# Designing an antibody Fv against an HTH hxlR-type protein

The target is an HTH hxlR-type domain-containing protein from Actinomycetes.

Target sequence: MADPDTHDQTADFEHIDDEVCRSFQRSIEIAGRKWSAAVLMASMRGARRFVEYRSRITGISNQLLSQRLGELEGHGLIERVVVPSTPVQISYRPTDKGASLMRVLHPLVEWSVDNDPLNAPPG

Starting Fv, with heavy (HC) and light (LC) chains each numbered sequentially: VH: QVQLVQSGAEVKKPGASVKVSCKASGYTSDDAYMHWVRQAPGQGLEWMGRIFLGNGLIKYAPRLQDRVTMTRDTSTSTVYMELSSLRSEDTAVYYCARDEQLFNYSMRYWGQGTTVTVSS VL: DVVMTQSPLSLPVTLGQPASISCKSSQSLGERVPFYGPNWFQQRPGQSPRRLIYEASTRASGVPDRFSGSGSGTDFTLKISRVEAEDVGVYYCMQSSLRSSTFGQGTRLEIK

Predicted starting complex, target first:
């Protein structure tokens, strides 16, 4: 089922070919994996140590958090840094690419406040 | 370190408008909200709204949304708040406050405040 | 909108004694998003507000360790372990979300 992102939308979408659509889909699948956006958002908001991510992301298990950090590192969105201290500490911080992705997603986060039924204001 | 410097005090008559500026200096990025918060004499803090420096996305406090306009000029690192149809109840100190970074709404940095007096 | 309710509104304290300020939200703060606790501000007489605590319990840079925040859900607390003369002022809690930011009424701390 193809929705042609084509002639009936706007002139801005007239130049989108199949390769652009597949690239867009890959990007959405990274950000859309359960907890991935939450981990990135926690990172953008200053979480660095594993326990900080866990405490700020309600409901995530240790195993799943570790997996998501590894996946995001593999995509170059988060980097794992050894912090010289006593004892040595591991820090996870956003890369420029990860921060850029979250800047691109920011309007979606704002849109979701107004359009997700679970976030609808009372009354 | 970010510093926020606001425009000077204003005296206005009821029905007029006021436009307050807030200029950021120091190491900054466009990945943060600038908030406007006011404080009437002897009263608490009232959030008026916020504007995202990077793309201009805005949320206004519902109580004020019909009278407040926020704009930004990224080339000068300056935001503006304009309040129209002024009433005596709008007499307050108006603060700008900036978040540290995107998705952080904690108002880390504050301007010195701008006193707006509305009197006949 | 979320209503933030502070108590007490006036808090006279003897120097060197602890102080505790309560802030209750009309709705539970926090969901799947990491930020869900209140921010705490101090406003000394004649000055702009200053951030003390963010995300319920994280102390801001440069804030003395005698200040601490705690709580979850709807109930939050700011504590000062030993009140000093420079702590005089008004303390505000604030919820901060994608939808809005709202302040509590303020708690005036005075030395008695």

None of these binders has been made or tested; all structures and binding effects are computed predictions.

## LC R32N, V33S and Y36S

Q: Is the LC R32N, V33S and Y36S candidate expected to bind worse than the starting design, our first reference?

A: No, it is predicted to bind about equally. None of the original CDR-L1 residues holds a steady contact here, and among the new ones only LC Ser36 grazes target Arg45. Elsewhere, LC Pro34 gains packing against target Met41, while HC Asp31 loses its packing against target Arg103. The reference stays.

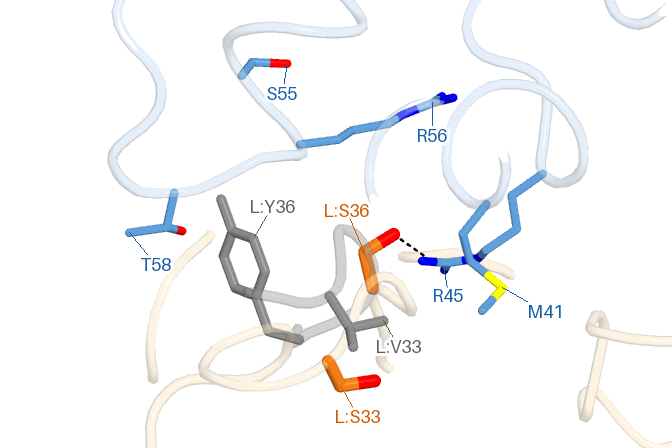
LC Y36S and V33S near target Met41, Arg45 and Arg56, with old side chains gray, new ones orange and target residues blue. Here and below, any dashes link polar atoms that lie close in one sampled model; the text follows the consensus of the predictions, so the two can differ.

## HC N55D

Q: What does HC N55D do to binding?

A: It enhances predicted binding. In CDR-H2, Asn55 only brushes target His106 and Pro107, whereas Asp55 hydrogen-bonds to that histidine. A carboxylate is a stronger acceptor than an amide of similar size, which probably explains the gain. HC Leu57 also settles against target His106, HC Lys59 pairs with target Glu110, and HC Asn104 meets target Arg45. This candidate becomes the reference.

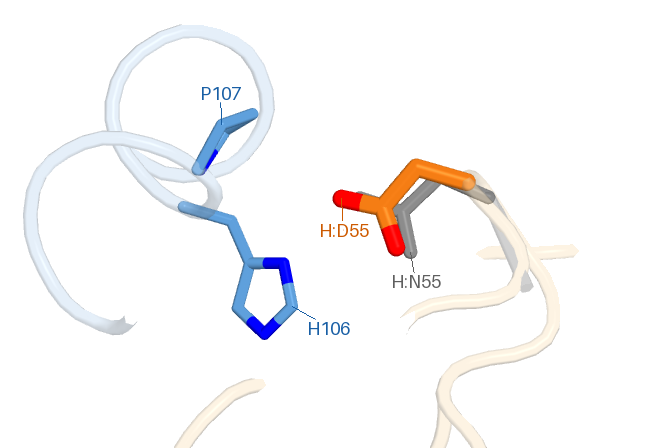
HC N55D beside target His106 and Pro107.

## HC L57Y with LC Y36P, E55Y and L98I

Q: Does the candidate with HC L57Y and LC Y36P, E55Y and L98I gain or lose affinity?

A: It loses a great deal of predicted affinity. In the reference, HC Leu57 lies against target His106, Pro107 and Glu110, and LC Leu98 against target Val109 and Val113. LC Tyr36 and Glu55 both touch target Arg45 and Arg56, the glutamate forming a salt bridge to Arg45.

The candidate cannot be placed reliably, so its contacts are unknown. Removing an acid beside arginines is a plausible cause, but any of the replacements could contribute. None is carried forward.

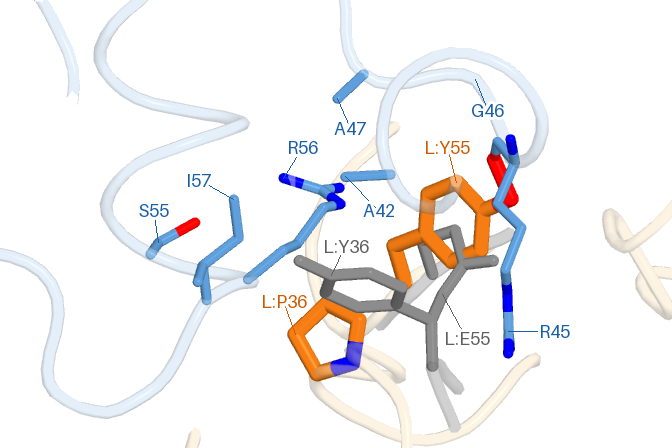
LC E55Y and Y36P near target Ala42, Arg45 and Arg56.

## HC L102M

Q: What is the call on HC L102M: keep, cut or indifferent?

A: Keep; modelled binding improves. Leu102 in CDR-H3 rests against target Met44, Met102, Arg103 and His106, and the methionine retains all but Arg103. The binder shifts its position, and HC Phe103 loses contact with target Met44. Added contacts do not explain this gain; perhaps the flexible, unbranched side chain fits the methionine-rich surface more comfortably. This is the new reference.

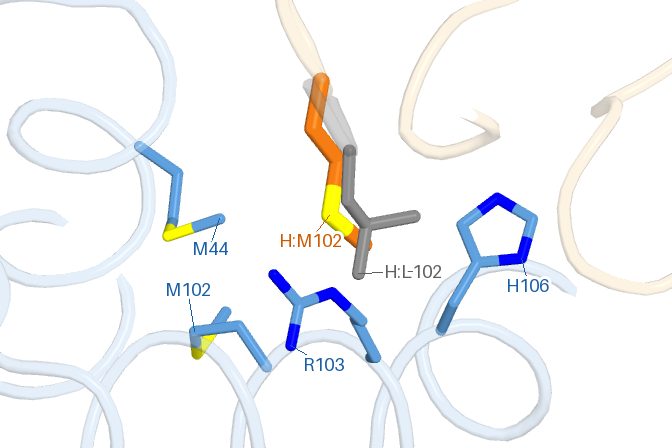
HC L102M among target Met44, Met102, Arg103 and His106.

## HC Q101R and N104S

Q: Is the HC Q101R and N104S candidate expected to bind worse?

A: No, it is predicted to bind better. In CDR-H3, Gln101 lies against target Arg45, while Arg101 extends that packing to target Gly46, despite approaching the like charge of target Arg48. HC position 104 only skims target Arg45 as either asparagine or serine. The arginine's reach may help, though this candidate cannot separate the replacements. Both enter the reference.

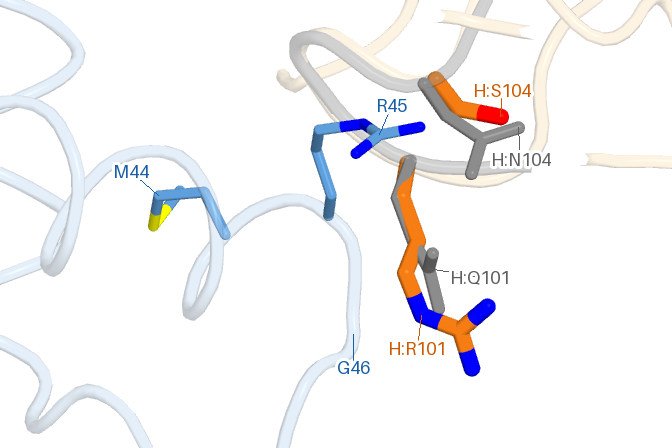
HC Q101R and N104S near target Met44, Arg45 and Gly46.

## HC F103I with LC F35Y and E55D

Q: What do HC F103I and LC F35Y and E55D together do to binding?

A: They severely impair predicted binding, leaving no dependable model of the complex. In the reference, HC Phe103 nestles among target Met41, Arg45, Met102, His106 and Val109, and its backbone hydrogen-bonds to that arginine. LC Glu55 forms salt bridges with target Arg45 and Arg56, while LC Phe35 has no stable contact.

Isoleucine may fill the ring's space poorly, and aspartate may be too short to reach the arginines, but neither effect is isolated. The reference stands.

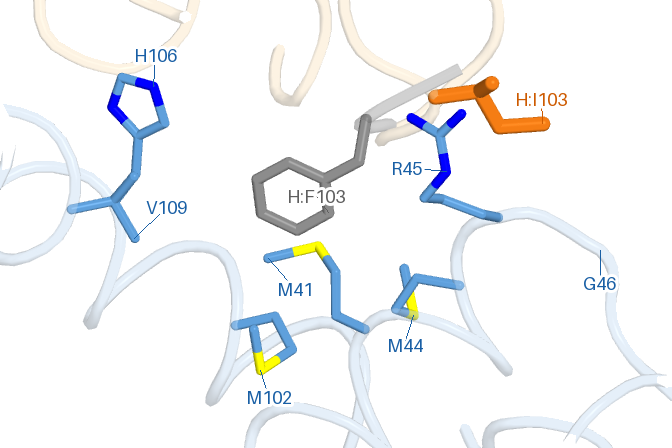
HC F103I among target Met41, Arg45, Met102, His106 and Val109.

## HC Y105S with LC Y36V, T58N and S96G

Q: Does the candidate with HC Y105S and LC Y36V, T58N and S96G gain or lose affinity?

A: It gains predicted affinity. LC Tyr36 leans on target Arg45, a contact the valine gives up. The other positions, in CDR-H3, CDR-L2 and CDR-L3, have no lasting contact before or after.

Elsewhere, HC Phe103 regains target Met44 and LC Arg99 meets target Pro121, while packing is lost between HC Lys59 and target Glu110 and between LC Leu98 and target Val109. Smaller side chains may let the loops settle differently, but the contacts offer no clear cause. All four replacements join the reference.

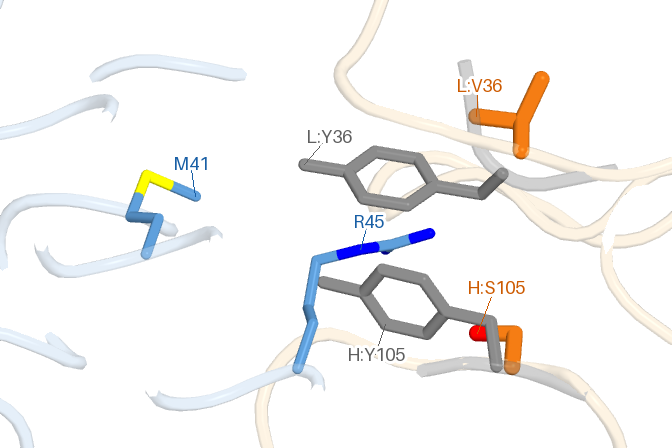
LC Y36V and HC Y105S with target Met41 and Arg45.

## HC Y33R, R50N and F52E

Q: Keep, cut or indifferent on HC Y33R, R50N and F52E?

A: Cut; computed binding worsens sharply, and the candidate finds no convincing position on the target. In the reference, HC Tyr33 and Phe52 press against target His106, the tyrosine also hydrogen-bonding to it, and HC Arg50 forms a salt bridge with target Glu110. Removing the rings and that charge partner together probably dismantles the hold of CDR-H1 and CDR-H2 on this helix.

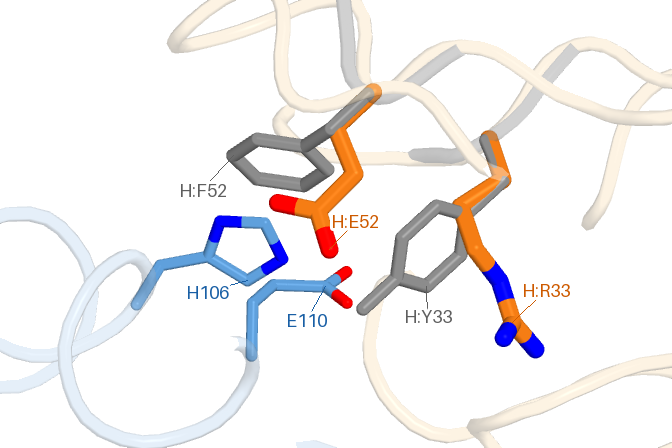
HC F52E and Y33R, laid onto the reference pose, beside target His106 and Glu110.

## HC R101G

Q: Is the HC R101G candidate expected to bind worse?

A: Yes, it is predicted to bind worse. HC Arg101 lies along target Arg45 and Gly46, whereas glycine merely grazes target Met44. LC Arg99 also loses its hydrogen bond to the backbone of target Asn119. This lone replacement suggests that the arginine's packing is useful despite the nearby positive charge, although glycine may also loosen the loop. The reference keeps arginine.

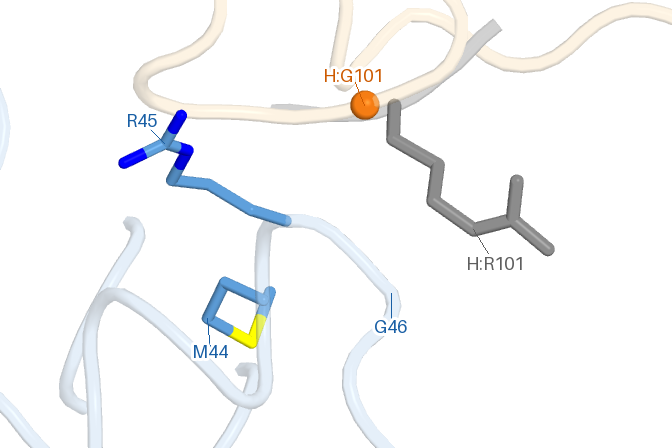
HC R101G beside target Met44, Arg45 and Gly46.

## LC G37S

Q: What does LC G37S do to binding?

A: It leaves predicted binding essentially unchanged. Neither glycine nor serine at this CDR-L1 position engages the target steadily, so the added hydroxyl appears tolerated but unused. The replacement is not carried forward.

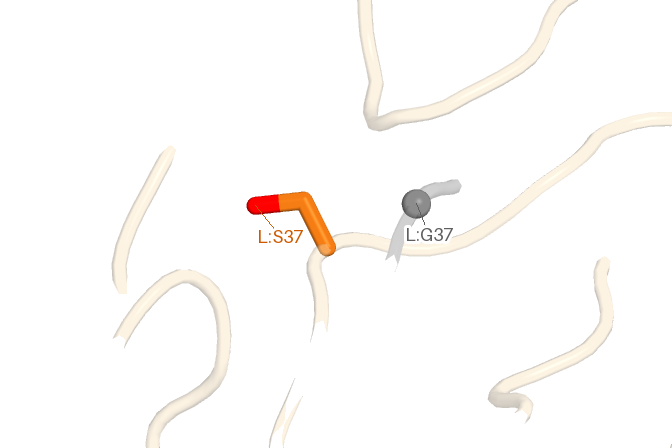
LC G37S, with no target residue near enough to draw.

## HC R101D

Q: Does the HC R101D candidate gain or lose affinity?

A: It loses predicted affinity by a wide margin. HC Asp101 forms a salt bridge with target Arg45 and removes the like-charge pairing with target Arg48, but gives up the packing along target Arg45 and Gly46.

Although HC Tyr33 gains packing and a hydrogen bond with target Glu110, HC Lys59 loses its salt bridge to that residue. HC Met102 also leaves target Met44, and HC Phe103 loses its backbone hydrogen bond to target Arg45. The short acid may pair its charge at the expense of the surrounding loop's fit. The reference is unchanged.

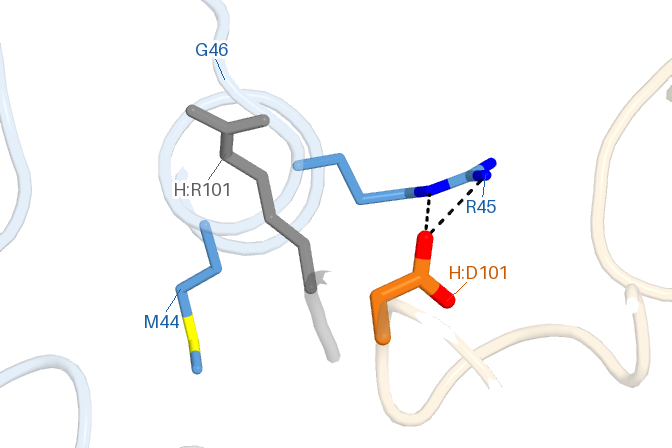
HC R101D beside target Met44, Arg45 and Gly46.

## HC F52T and D55T with LC G30K

Q: What is the call on HC F52T and D55T with LC G30K: keep, cut or indifferent?

A: Cut; modelled binding worsens. HC Thr52 scarcely reaches target His106, where the phenylalanine packed, and HC Thr55 lacks the aspartate's hydrogen bond to it. LC Lys30 loses the glycine's backbone hydrogen bond to target Thr58.

Target Glu110 trades a salt bridge with HC Lys59 for a hydrogen bond with HC Tyr33. HC Met102 gains contact with target Arg103, as does LC Pro34 with target Met41. A looser hold on the histidine plausibly outweighs these gains, though no single replacement can be blamed.

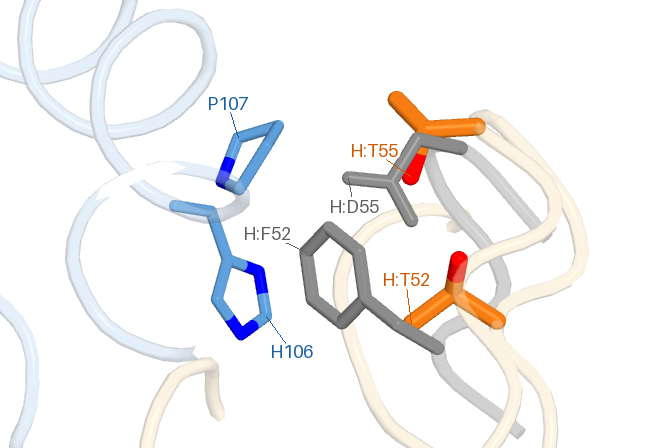
HC D55T and F52T near target His106 and Pro107.

## HC R50G and F103W with LC R32I

Q: Is the candidate with HC R50G and F103W and LC R32I expected to bind worse?

A: Yes, far worse in the prediction, with no trustworthy bound structure. Glycine cannot supply the salt bridge from HC Arg50 to target Glu110. Tryptophan may be too bulky for the place of HC Phe103 among target Met41, Met44, Met102 and Val109. LC Arg32 only brushes target Asn119, Ala120 and Pro122, making its replacement a less likely cause, but the effects cannot be separated. The reference stays.

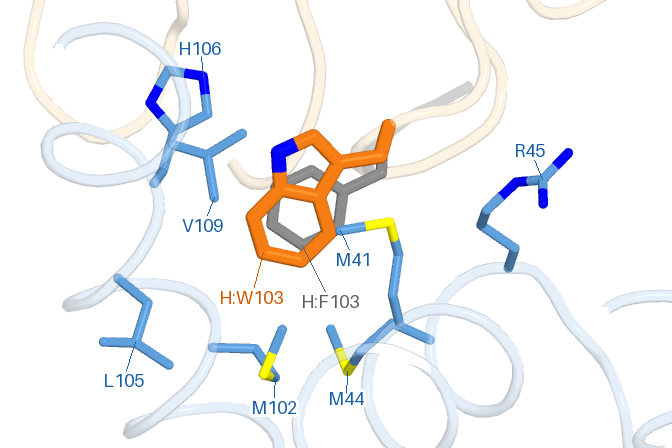
HC F103W among target Met41, Met44, Met102, His106 and Val109.

## LC A56I

Q: What does LC A56I do to binding?

A: It leaves computed binding about the same. This CDR-L2 position makes no consistent target contact with either side chain. LC Arg99 loses its packing against target Pro121, apparently at little cost. The reference retains alanine.

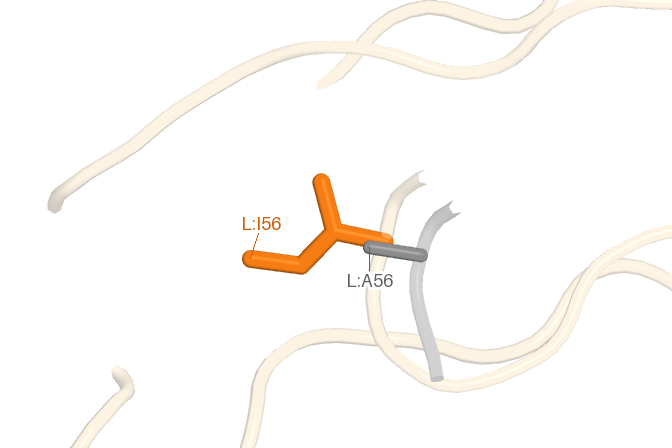
LC A56I, with no target residue near enough to draw.

## HC L53P and S106D with LC P38L

Q: Does the candidate with HC L53P and S106D and LC P38L gain or lose affinity?

A: It gains predicted affinity. These positions, in CDR-H2, CDR-H3 and CDR-L1, have no steady contact before or after. Elsewhere, HC Tyr33 gains a hydrogen bond to target Glu110 and LC Pro34 meets target Asn119, while HC Phe103 loses its backbone hydrogen bond to target Arg45. Adding and removing prolines may reshape the loops, but the cause remains uncertain. All three replacements are carried forward.

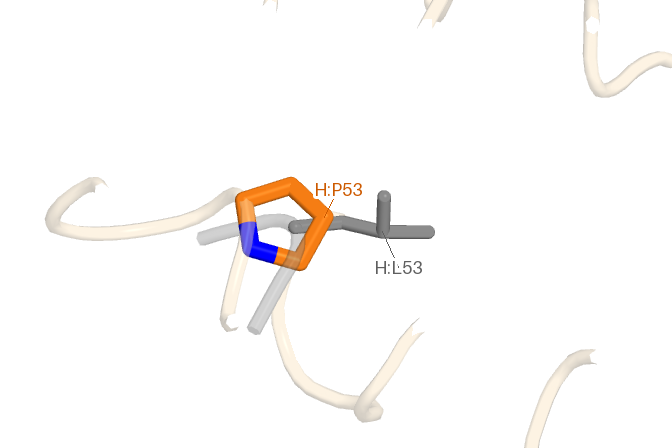
HC L53P, with no target residue near enough to draw.

## The resulting design and what the target wants

That candidate is the best overall, predicted to bind far better than the starting design, with a confidently modelled interface. It carries HC L53P, N55D, Q101R, L102M, N104S, Y105S and S106D, and LC Y36V, P38L, T58N and S96G.

Final sequence: VH: QVQLVQSGAEVKKPGASVKVSCKASGYTSDDAYMHWVRQAPGQGLEWMGRIFPGDGLIKYAPRLQDRVTMTRDTSTSTVYMELSSLRSEDTAVYYCARDERMFSSDMRYWGQGTTVTVSS VL: DVVMTQSPLSLPVTLGQPASISCKSSQSLGERVPFVGLNWFQQRPGQSPRRLIYEASNRASGVPDRFSGSGSGTDFTLKISRVEAEDVGVYYCMQGSLRSSTFGQGTRLEIK

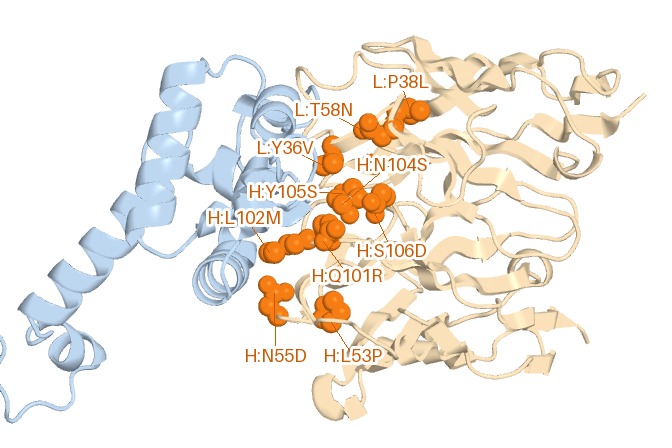
The final complex, with the target pale blue, the binder pale orange and side chains that differ from the start as orange spheres.

The predictions favor nonpolar CDR-H3 side chains against target Met41, Met44, Met102 and Val109: methionine at HC position 102 and phenylalanine at 103. At HC position 101 they favor a long side chain, arginine, lying along target Arg45 and Gly46.

Around target His106, they favor the rings of HC Tyr33 and Phe52, an acceptor in HC Asp55 and packing from HC Leu57. Complementary charges surround this core: HC Asp31 with target Arg103, HC Arg50 with target Glu110, HC Lys59 with target Asp114, and LC Glu55 with target Arg45 and Arg56. LC Pro34 and Arg99 extend the interface to target Asn119. Most of these preferences rest on modelled contacts or grouped replacements.

The predictions disfavor glycine or aspartate at HC position 101, even though aspartate offers a salt bridge. They also disfavor combinations that strip the rings from around target His106, resize HC Phe103, or replace HC Arg50 or LC Glu55.